A surface that mixes greasy side chains with charged ones poses a double problem: a binder has to cover the nonpolar parts while offering partners to the polar groups it shields from water. The site here is such a surface, mostly helical, on a DtxR family iron (metal) dependent repressor from Natronococcus, and the binder is a nanobody. All structures and binding effects come from a computer model, not from measurement.

Target sequence: MTTVAMEDYLKAIYHGQQETDGRVQTSAVAAHLGVSLPSVSAMFRRLEHRGLVEHQKYRGVTLTAEGQQIAVETVRHCLLLEAYLTKFLDHPDQAAHKEADQLEHHISEKFAEQIRDALDDQ

Starting nanobody: QVQLQESGGGLVQAGGSLRLSCTVSGRPSSNGALGWFRQAAGKGREFVAAMRLKNGKTYHTDSVKGRFTISKDSAKNTMYLQMNSLKPEDTAVYYCAHAPVLLRPGSPRNYINWGQGTQVTVSS

The two are predicted to dock like this:
């Protein structure tokens, strides 16, 4: 079972990997999440113990297959929520993203699929 | 689960053409998109082109307009990128990607499923 904090870290690592050679530095995650370097280092150790990241040479991490699956599902939930809020509930784009980012951790797969179905039926 | 696999990359001389293929398995969302991104050495992923699945509307970055065409063969579950008038600057690893909804077609963060990439090298 992953916590909200773990999902935020996994999502940050996932996005960071797309902007680099696949390694994501402690400092990049700290800057993105607005947390201290020691906090990121501690969380990377917890994630590695859980088999969700692997340490790489030169102080970076990469996602394992399991870690990536969790990150991708979190991102998918965020995108579906953002689209729902903008298209059905008339939220402005920036507010919809912020709210989706908060809600992404708390929706079930059944609910995410209901959102997807509603968007596809338009 | 949507899975993607690119093919068709290779070495080509400047001015030449290549067609990339992206085979799609699973069920992509009809209100989503399929896209092409590229990554040159030492850089982040750059948007190339995308197609909204619901209506076939296409989007291209300015540097490829008129040279690259995105298309889809629904019977084969395959998306294509036809690349004409290739330049050395087009050299990169090309990725196809899937977005479950189309919010920002040019942003890699909108896409959650990615292929492994295919190398395109354009020599002068």
């Amino acid at each position: 079972m992953t916590t909200v904090a773990m999902e935020d870290y996994l999502k940050a690592i996932y996005h960071g990997q797309q902007e680099t050679d696949g390694r994501v530095q402690t400092s990049a995650v700290a800057a993105h999440l607005g947390v201290s370097l020691p906090s990121v280092s501690a969380m990377f150790r917890r994630l590695e113990h859980r088999g969700l990241v692997e340490h790489q040479k030169y102080r970076g991490v990469t996602l394992t297959a399991e870690g990536q699956q969790i990150a991708v599902e979190t991102v998918r939930h965020c995108l579906l929520l953002e689209a729902y809020l903008t298209k059905f509930l008339d939220h402005p784009d920036q507010a919809a993203h912020k709210e989706a980012d908060q809600l992404e951790h708390h929706i079930s797969e059944k609910f995410a699929e209901q959102i997807r179905d509603a968007l596809d039926d338009q | 689960q949507v899975q993607l696999q690119e093919s068709g990359g290779g070495l080509v001389q400047a001015g030449g053409s290549l067609r990339l293929s992206c085979t799609v398995s699973g069920r992509p969302s009809s209100n989503g998109a399929l896209g092409w991104f590229r990554q040159a050495a030492g850089k982040g992923r750059e948007f190339v082109a995308a197609m909204r699945l619901k209506n076939g509307k296409t989007y291209h970055t300015d540097s490829v307009k008129g040279r690259f065409t995105i298309s889809k063969d629904s019977a084969k579950n395959t998306m294509y990128l036809q690349m004409n008038s290739l330049k050395p600057e087009d050299t990169a690893v090309y990725y196809c990607a899937h977005a479950p909804v189309l919010l920002r077609p040019g942003s890699p963060r909108n896409y959650i499923n990615w292929g492994q990439g295919t190398q395109v090298t354009v020599s002068s």

Residues are numbered sequentially along each chain, not by an antibody scheme. Each round mutates the template, the best nanobody so far, in its binding loops (CDR1, CDR2 and CDR3).

Q: What do Ser29Gly in CDR1 and Leu103Val in CDR3 do to the starting nanobody?

A: Predicted affinity falls, so the template stays. Leu103 rests against target Glu82 and Ala83, whereas the shorter valine meets Leu79 and Glu82. Ser29 only grazes target Arg116 and Asp120, and glycine grazes just Asp120. Lost cover of Ala83 or a floppier CDR1 could be responsible.

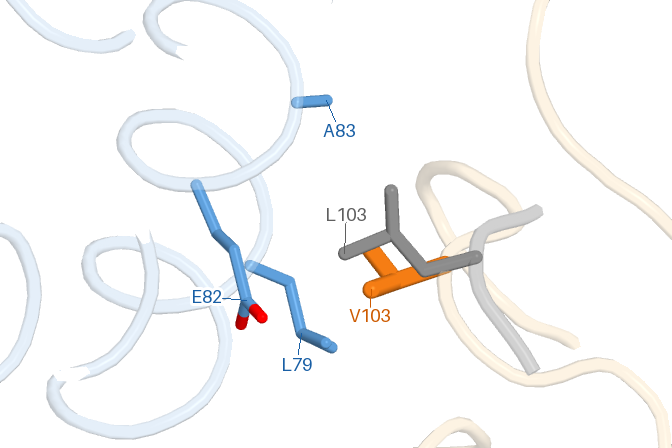
Leu103Val, with the old side chain gray, the new one orange, and target Leu79, Glu82 and Ala83 blue. These views use one predicted model apiece and draw its polar contacts as dashes; some don't hold up in repeat predictions, and the text doesn't count them.

Q: How do the CDR1 mutations Ser30Lys and Asn31Ser fare?

A: The nanobody is predicted to bind more tightly, and both enter the template. Lys30 trades serine's side-chain hydrogen bond to target Asp120 for a backbone one and lies against that acidic residue. Ser31 keeps asparagine's contacts and adds hydrogen bonds to the Asp120 side chain and to the target backbone at Leu119 and Asp120. A small hydroxyl plausibly suits this helix end, where backbone groups tend to lack partners, though either mutation could supply the gain.

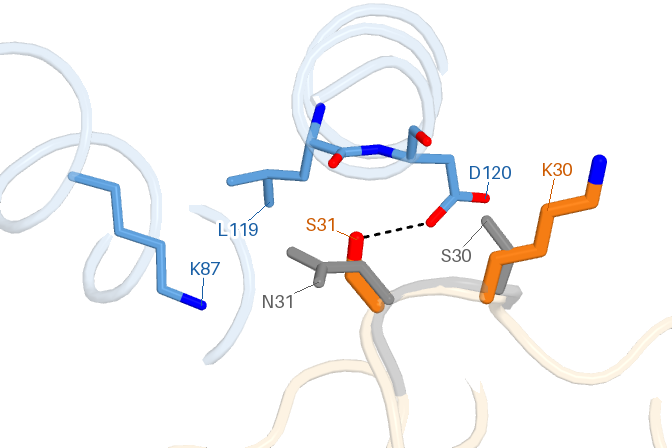
Asn31Ser and Ser30Lys with target Lys87, Leu119 and Asp120.

Q: What follows from Ser31Leu in CDR1 with Lys54Ser in CDR2?

A: Computed binding goes down, and neither is kept. Leu31 still touches target Leu119 and Asp120, but serine's hydrogen bonds are gone. Lys54 bonds to the target backbone at Leu119 and Gln122, while the short Ser54 finds no lasting partner. Both mutations strip hydrogen bonds from the same helix end, the likely cost.

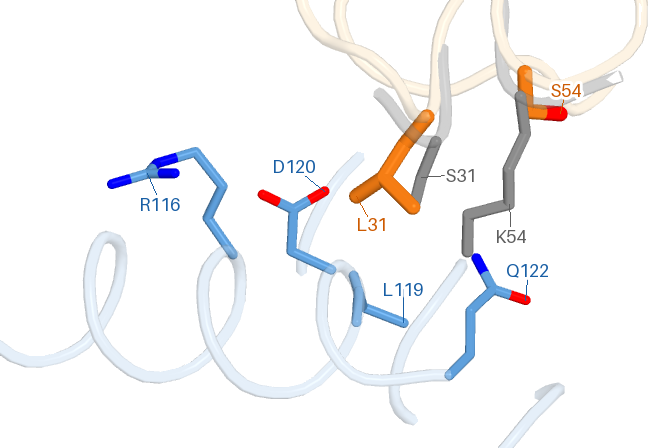
Ser31Leu and Lys54Ser with target Arg116, Leu119, Asp120 and Gln122.

Q: What about Lys54Arg in CDR2 with Leu103Ile in CDR3?

A: Predicted affinity is about the same, and the template stands. Arg54 keeps lysine's hydrogen bonds, adds one to the backbone of target Asp120 and leans on Gln122. Ile103 covers the same target residues as leucine. Both swaps preserve the chemistry, and the added contacts bring no evident benefit.

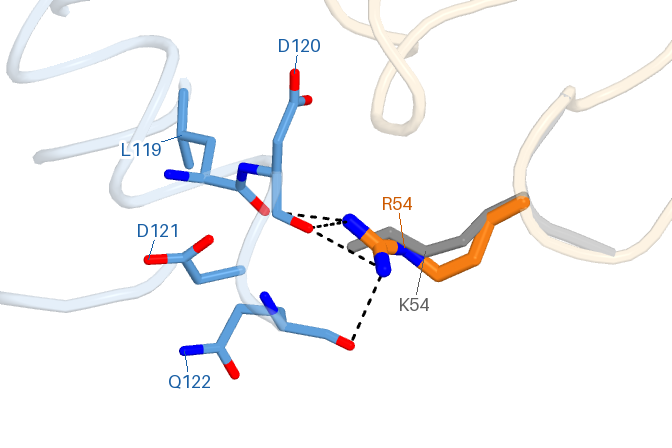
Lys54Arg with target Leu119, Asp120, Asp121 and Gln122.

Q: And if Lys54Arg and Leu103Ile are joined by Lys57Asn in CDR2?

A: Computed binding again holds level, so none is adopted. Position 57 has no stable contact as either residue. Arg54 bonds to the backbone of target Leu119 and lies against Gln122, while Ile103 touches target Leu79 and Glu82 but leaves Ala83. Set beside the previous round, Lys57Asn looks neutral.

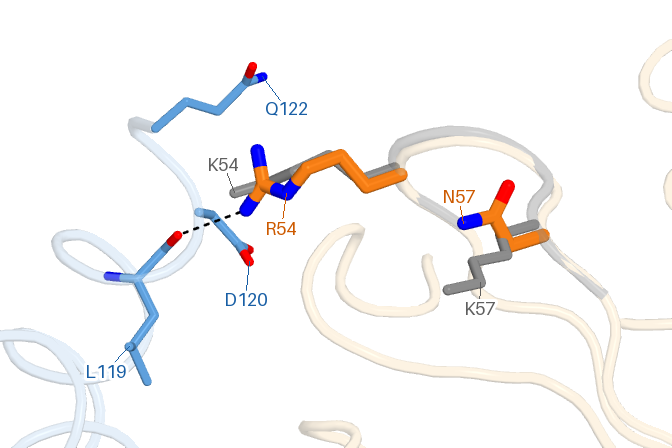
Lys54Arg and Lys57Asn with target Leu119, Asp120 and Gln122.

Q: What happens with Arg52Asn, Lys54Arg and Lys57Asn, all in CDR2?

A: Predicted affinity rises, and all three join the template. Arg52 sits near target Lys87, positive beside positive, and the neutral Asn52 removes that pairing without forming a lasting contact. Arg54 bonds to the target backbone at Leu119 and Asp120, and binder Val101 now reaches target Leu80. Relief of repulsion is a reasonable guess, but Arg52Asn is not tested alone, and the same pairing vanishes in the fourth round without a gain.

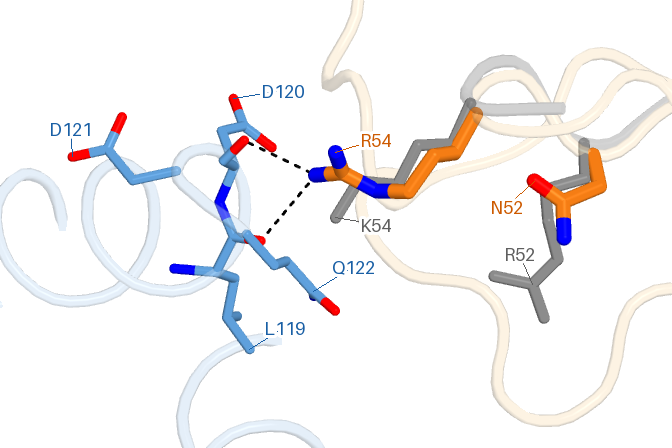
Lys54Arg and Arg52Asn with target Leu119, Asp120, Asp121 and Gln122.

Q: How does the template respond to Ser29Lys in CDR1 plus Pro108Asn and Arg109Ser in CDR3?

A: This variant is predicted to bind more weakly and is set aside. Arg109 lies against target His15 and forms a salt bridge with Glu19, while serine only skims the surface. Asn108 bonds to Glu19 in place of proline's backbone bond to target Gln18, but supplies no charge. Lys29 also brings a positive charge near target Arg116, so electrostatics may suffer in both loops.

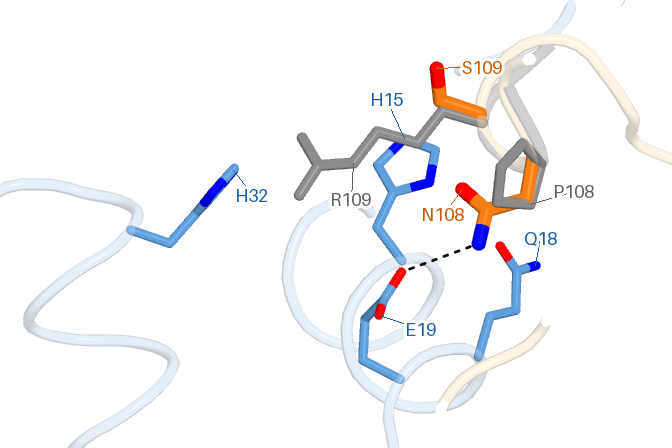
Arg109Ser and Pro108Asn with target His15, Gln18, Glu19 and His32.

Q: What comes of Arg54Phe in CDR2 with Arg104Lys in CDR3?

A: Computed binding drops, and both arginines stay. The Phe54 ring cannot donate hydrogen bonds to the target backbone and merely brushes Gln122. Lys104 remains positive yet loses the salt bridge to target Glu82, suggesting that arginine's reach and forked tip matter as well as its charge.

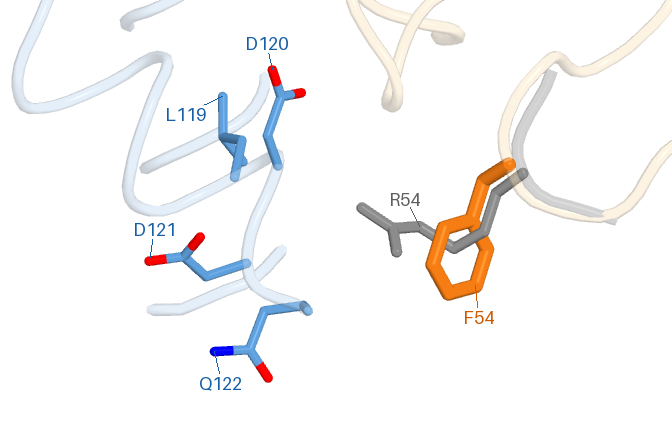
Arg54Phe with target Leu119, Asp120, Asp121 and Gln122.

Q: What is the effect of Arg109His and Ile112Phe in CDR3?

A: Predicted affinity falls sharply, leaving the template unchanged. His109 touches target Tyr14, His15 and Gln18 but gives up the Glu19 salt bridge. Phe112 covers target Val72, Val75 and Arg76, as isoleucine does, and adds Leu79. Meanwhile, binder framework residues Gln39 and Arg45 lose their hydrogen bonds to target Thr20 and Gln18. The larger ring may shift how the nanobody sits.

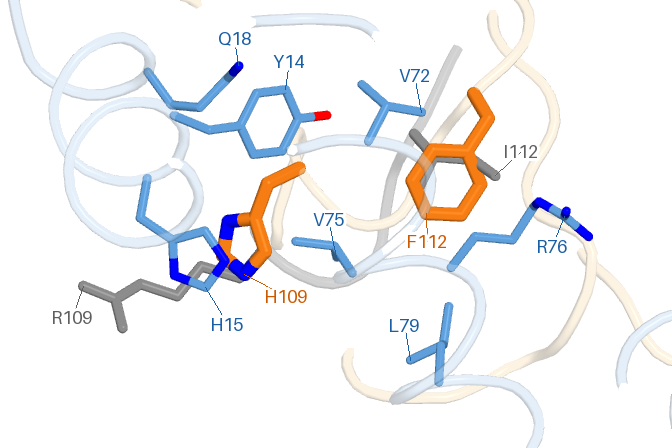
Ile112Phe and Arg109His with target Tyr14, His15, Gln18, Val72, Val75, Arg76 and Leu79.

Q: Where do Arg54Tyr in CDR2 and Pro100Glu and Arg109Leu in CDR3 lead?

A: The design is predicted to bind much more weakly and is discarded. Glu100 forms salt bridges with target Arg76 and Arg116, but approaches the like-charged Glu113 and gives up proline's contact with Leu79. Tyr54 loses the bonds to the target backbone, and Leu109 keeps target His15 without pairing with Glu19. The new salt bridges apparently cannot repay these losses.

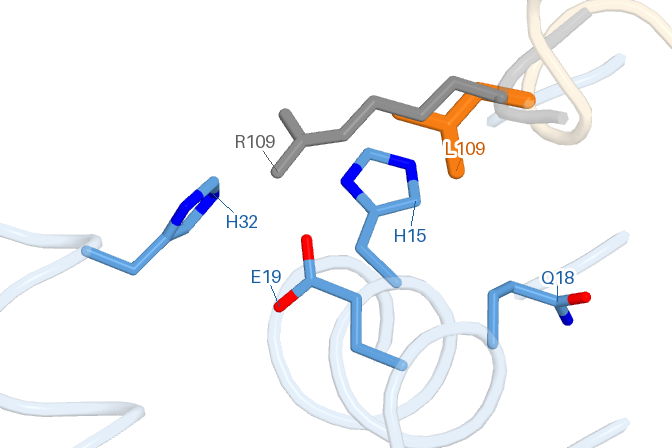
Arg109Leu with target His15, Gln18, Glu19 and His32.

Q: What do Ser31Asn in CDR1 and Arg109Tyr in CDR3 bring?

A: Computed binding goes down, so the template is retained. Tyr109 lies against target His15 and hydrogen-bonds to Glu19, a neutral substitute for a charged pair. Asn31 loses serine's side-chain bond to target Asp120 and its close fit against Leu119, and binder Arg54 loses contacts nearby. Either mutation could account for the decline.

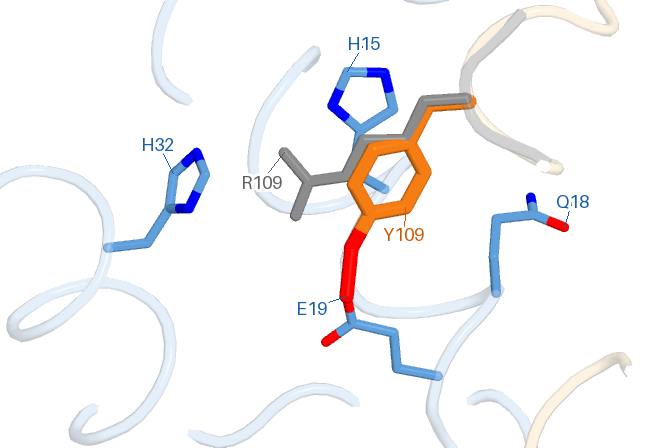
Arg109Tyr with target His15, Gln18, Glu19 and His32.

Q: How do Ser29His in CDR1 and Leu103Tyr in CDR3 compare with the template?

A: Predicted affinity is lower, and neither is carried forward. His29 loses serine's faint contacts. Tyr103 leaves target Glu82, lying against Ala83 and Lys87 and bonding to Thr86, while neighbouring binder Arg104 loses its salt bridge to Glu82. The bulky ring may win its hydrogen bond at its neighbour's expense.

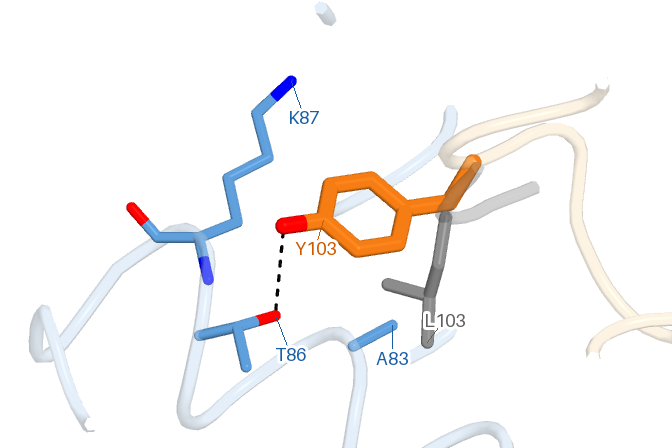
Leu103Tyr, with the old binder laid onto the new pose, beside target Ala83, Thr86 and Lys87.

Q: What about Arg54Thr in CDR2 with Arg109Gly and Tyr111His in CDR3?

A: The nanobody is predicted to bind more weakly, and the template remains. Thr54 makes no lasting contact, and Gly109 offers a backbone bond to target His15 but nothing for Glu19. His111 preserves tyrosine's backbone bond to target Tyr14, so the missing arginines are the likelier cause.

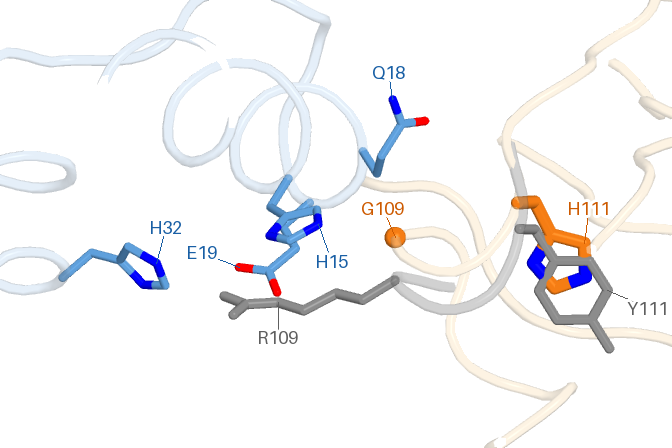
Arg109Gly and Tyr111His with target His15, Gln18, Glu19 and His32.

Q: What results from Lys30Leu in CDR1 with Pro108Asp and Ile112Leu in CDR3?

A: Computed binding goes down steeply, and all are dropped. Leu30 keeps lysine's contacts with target Asp120, though without the complementary charge. Asp108 loses the backbone bond to target Gln18. Leu112 spreads onto target Tyr14 and Leu79, while binder Gln39, Arg45 and Tyr111 lose their hydrogen bonds to the target. Altered seating and a more negative binder facing an acidic site may both contribute.

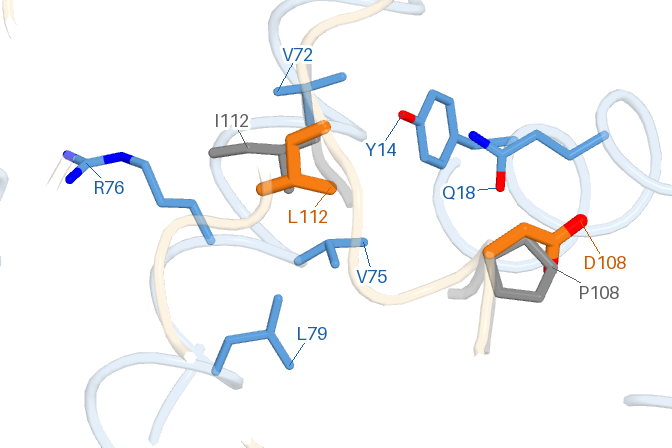
Ile112Leu and Pro108Asp with target Tyr14, Gln18, Val72, Val75, Arg76 and Leu79.

Q: How do Ser29Asn in CDR1 and Val101Leu and Ile112Asn in CDR3 fare?

A: Predicted affinity falls a long way, and the template is kept. The model cannot place this variant reliably, so there are no new contacts to explain the result. In the template, Val101 covers target Leu79, Leu80 and Ala83, and Ile112 covers Val72, Val75 and Arg76. A polar amide may be a poor match for that largely greasy surface, and leucine may crowd it.

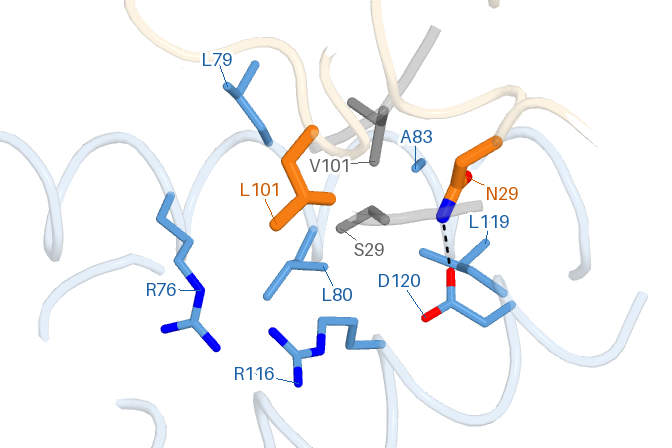
Val101Leu and Ser29Asn with target Arg76, Leu79, Leu80, Ala83, Arg116, Leu119 and Asp120.

The best design overall is the template from the sixth round, which is predicted to bind more tightly than the start and has a confidently modelled interface. It carries Ser30Lys, Asn31Ser, Arg52Asn, Lys54Arg and Lys57Asn.

Final nanobody: QVQLQESGGGLVQAGGSLRLSCTVSGRPSKSGALGWFRQAAGKGREFVAAMNLRNGNTYHTDSVKGRFTISKDSAKNTMYLQMNSLKPEDTAVYYCAHAPVLLRPGSPRNYINWGQGTQVTVSS

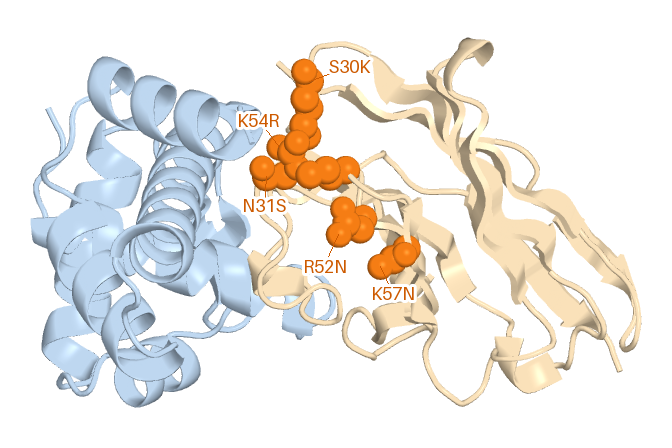
The whole final complex, with the target pale blue, the binder pale orange and the side chains that differ from the start as orange spheres.

Because every round combines mutations, preferences at single positions are inferences. Over the target helix from Val72 to Ala83, the predictions favor compact nonpolar binder residues: Pro100, Val101, leucine or isoleucine at 103, and Ile112. Beside these they favor Arg104 and Arg109, paired with target Glu82 and Glu19. Around target Leu119 and Asp120, they favor Lys30 with a small hydrogen-bonding serine at 31, and a long, positive donor, lysine or arginine, at 54. A neutral residue at 52 may suit nearby target Lys87.

The predictions disfavor replacing Arg109, putting short or aromatic residues at 54, and changing Ile112, which is altered only in rounds with large losses. Rounds that change Ser29 or Pro108, or put tyrosine at 103, also lose ground. Above all, they favor keeping the existing salt bridges and the hydrogen bonds from binder Gln39, Arg45 and Tyr111 over adding contacts that displace them.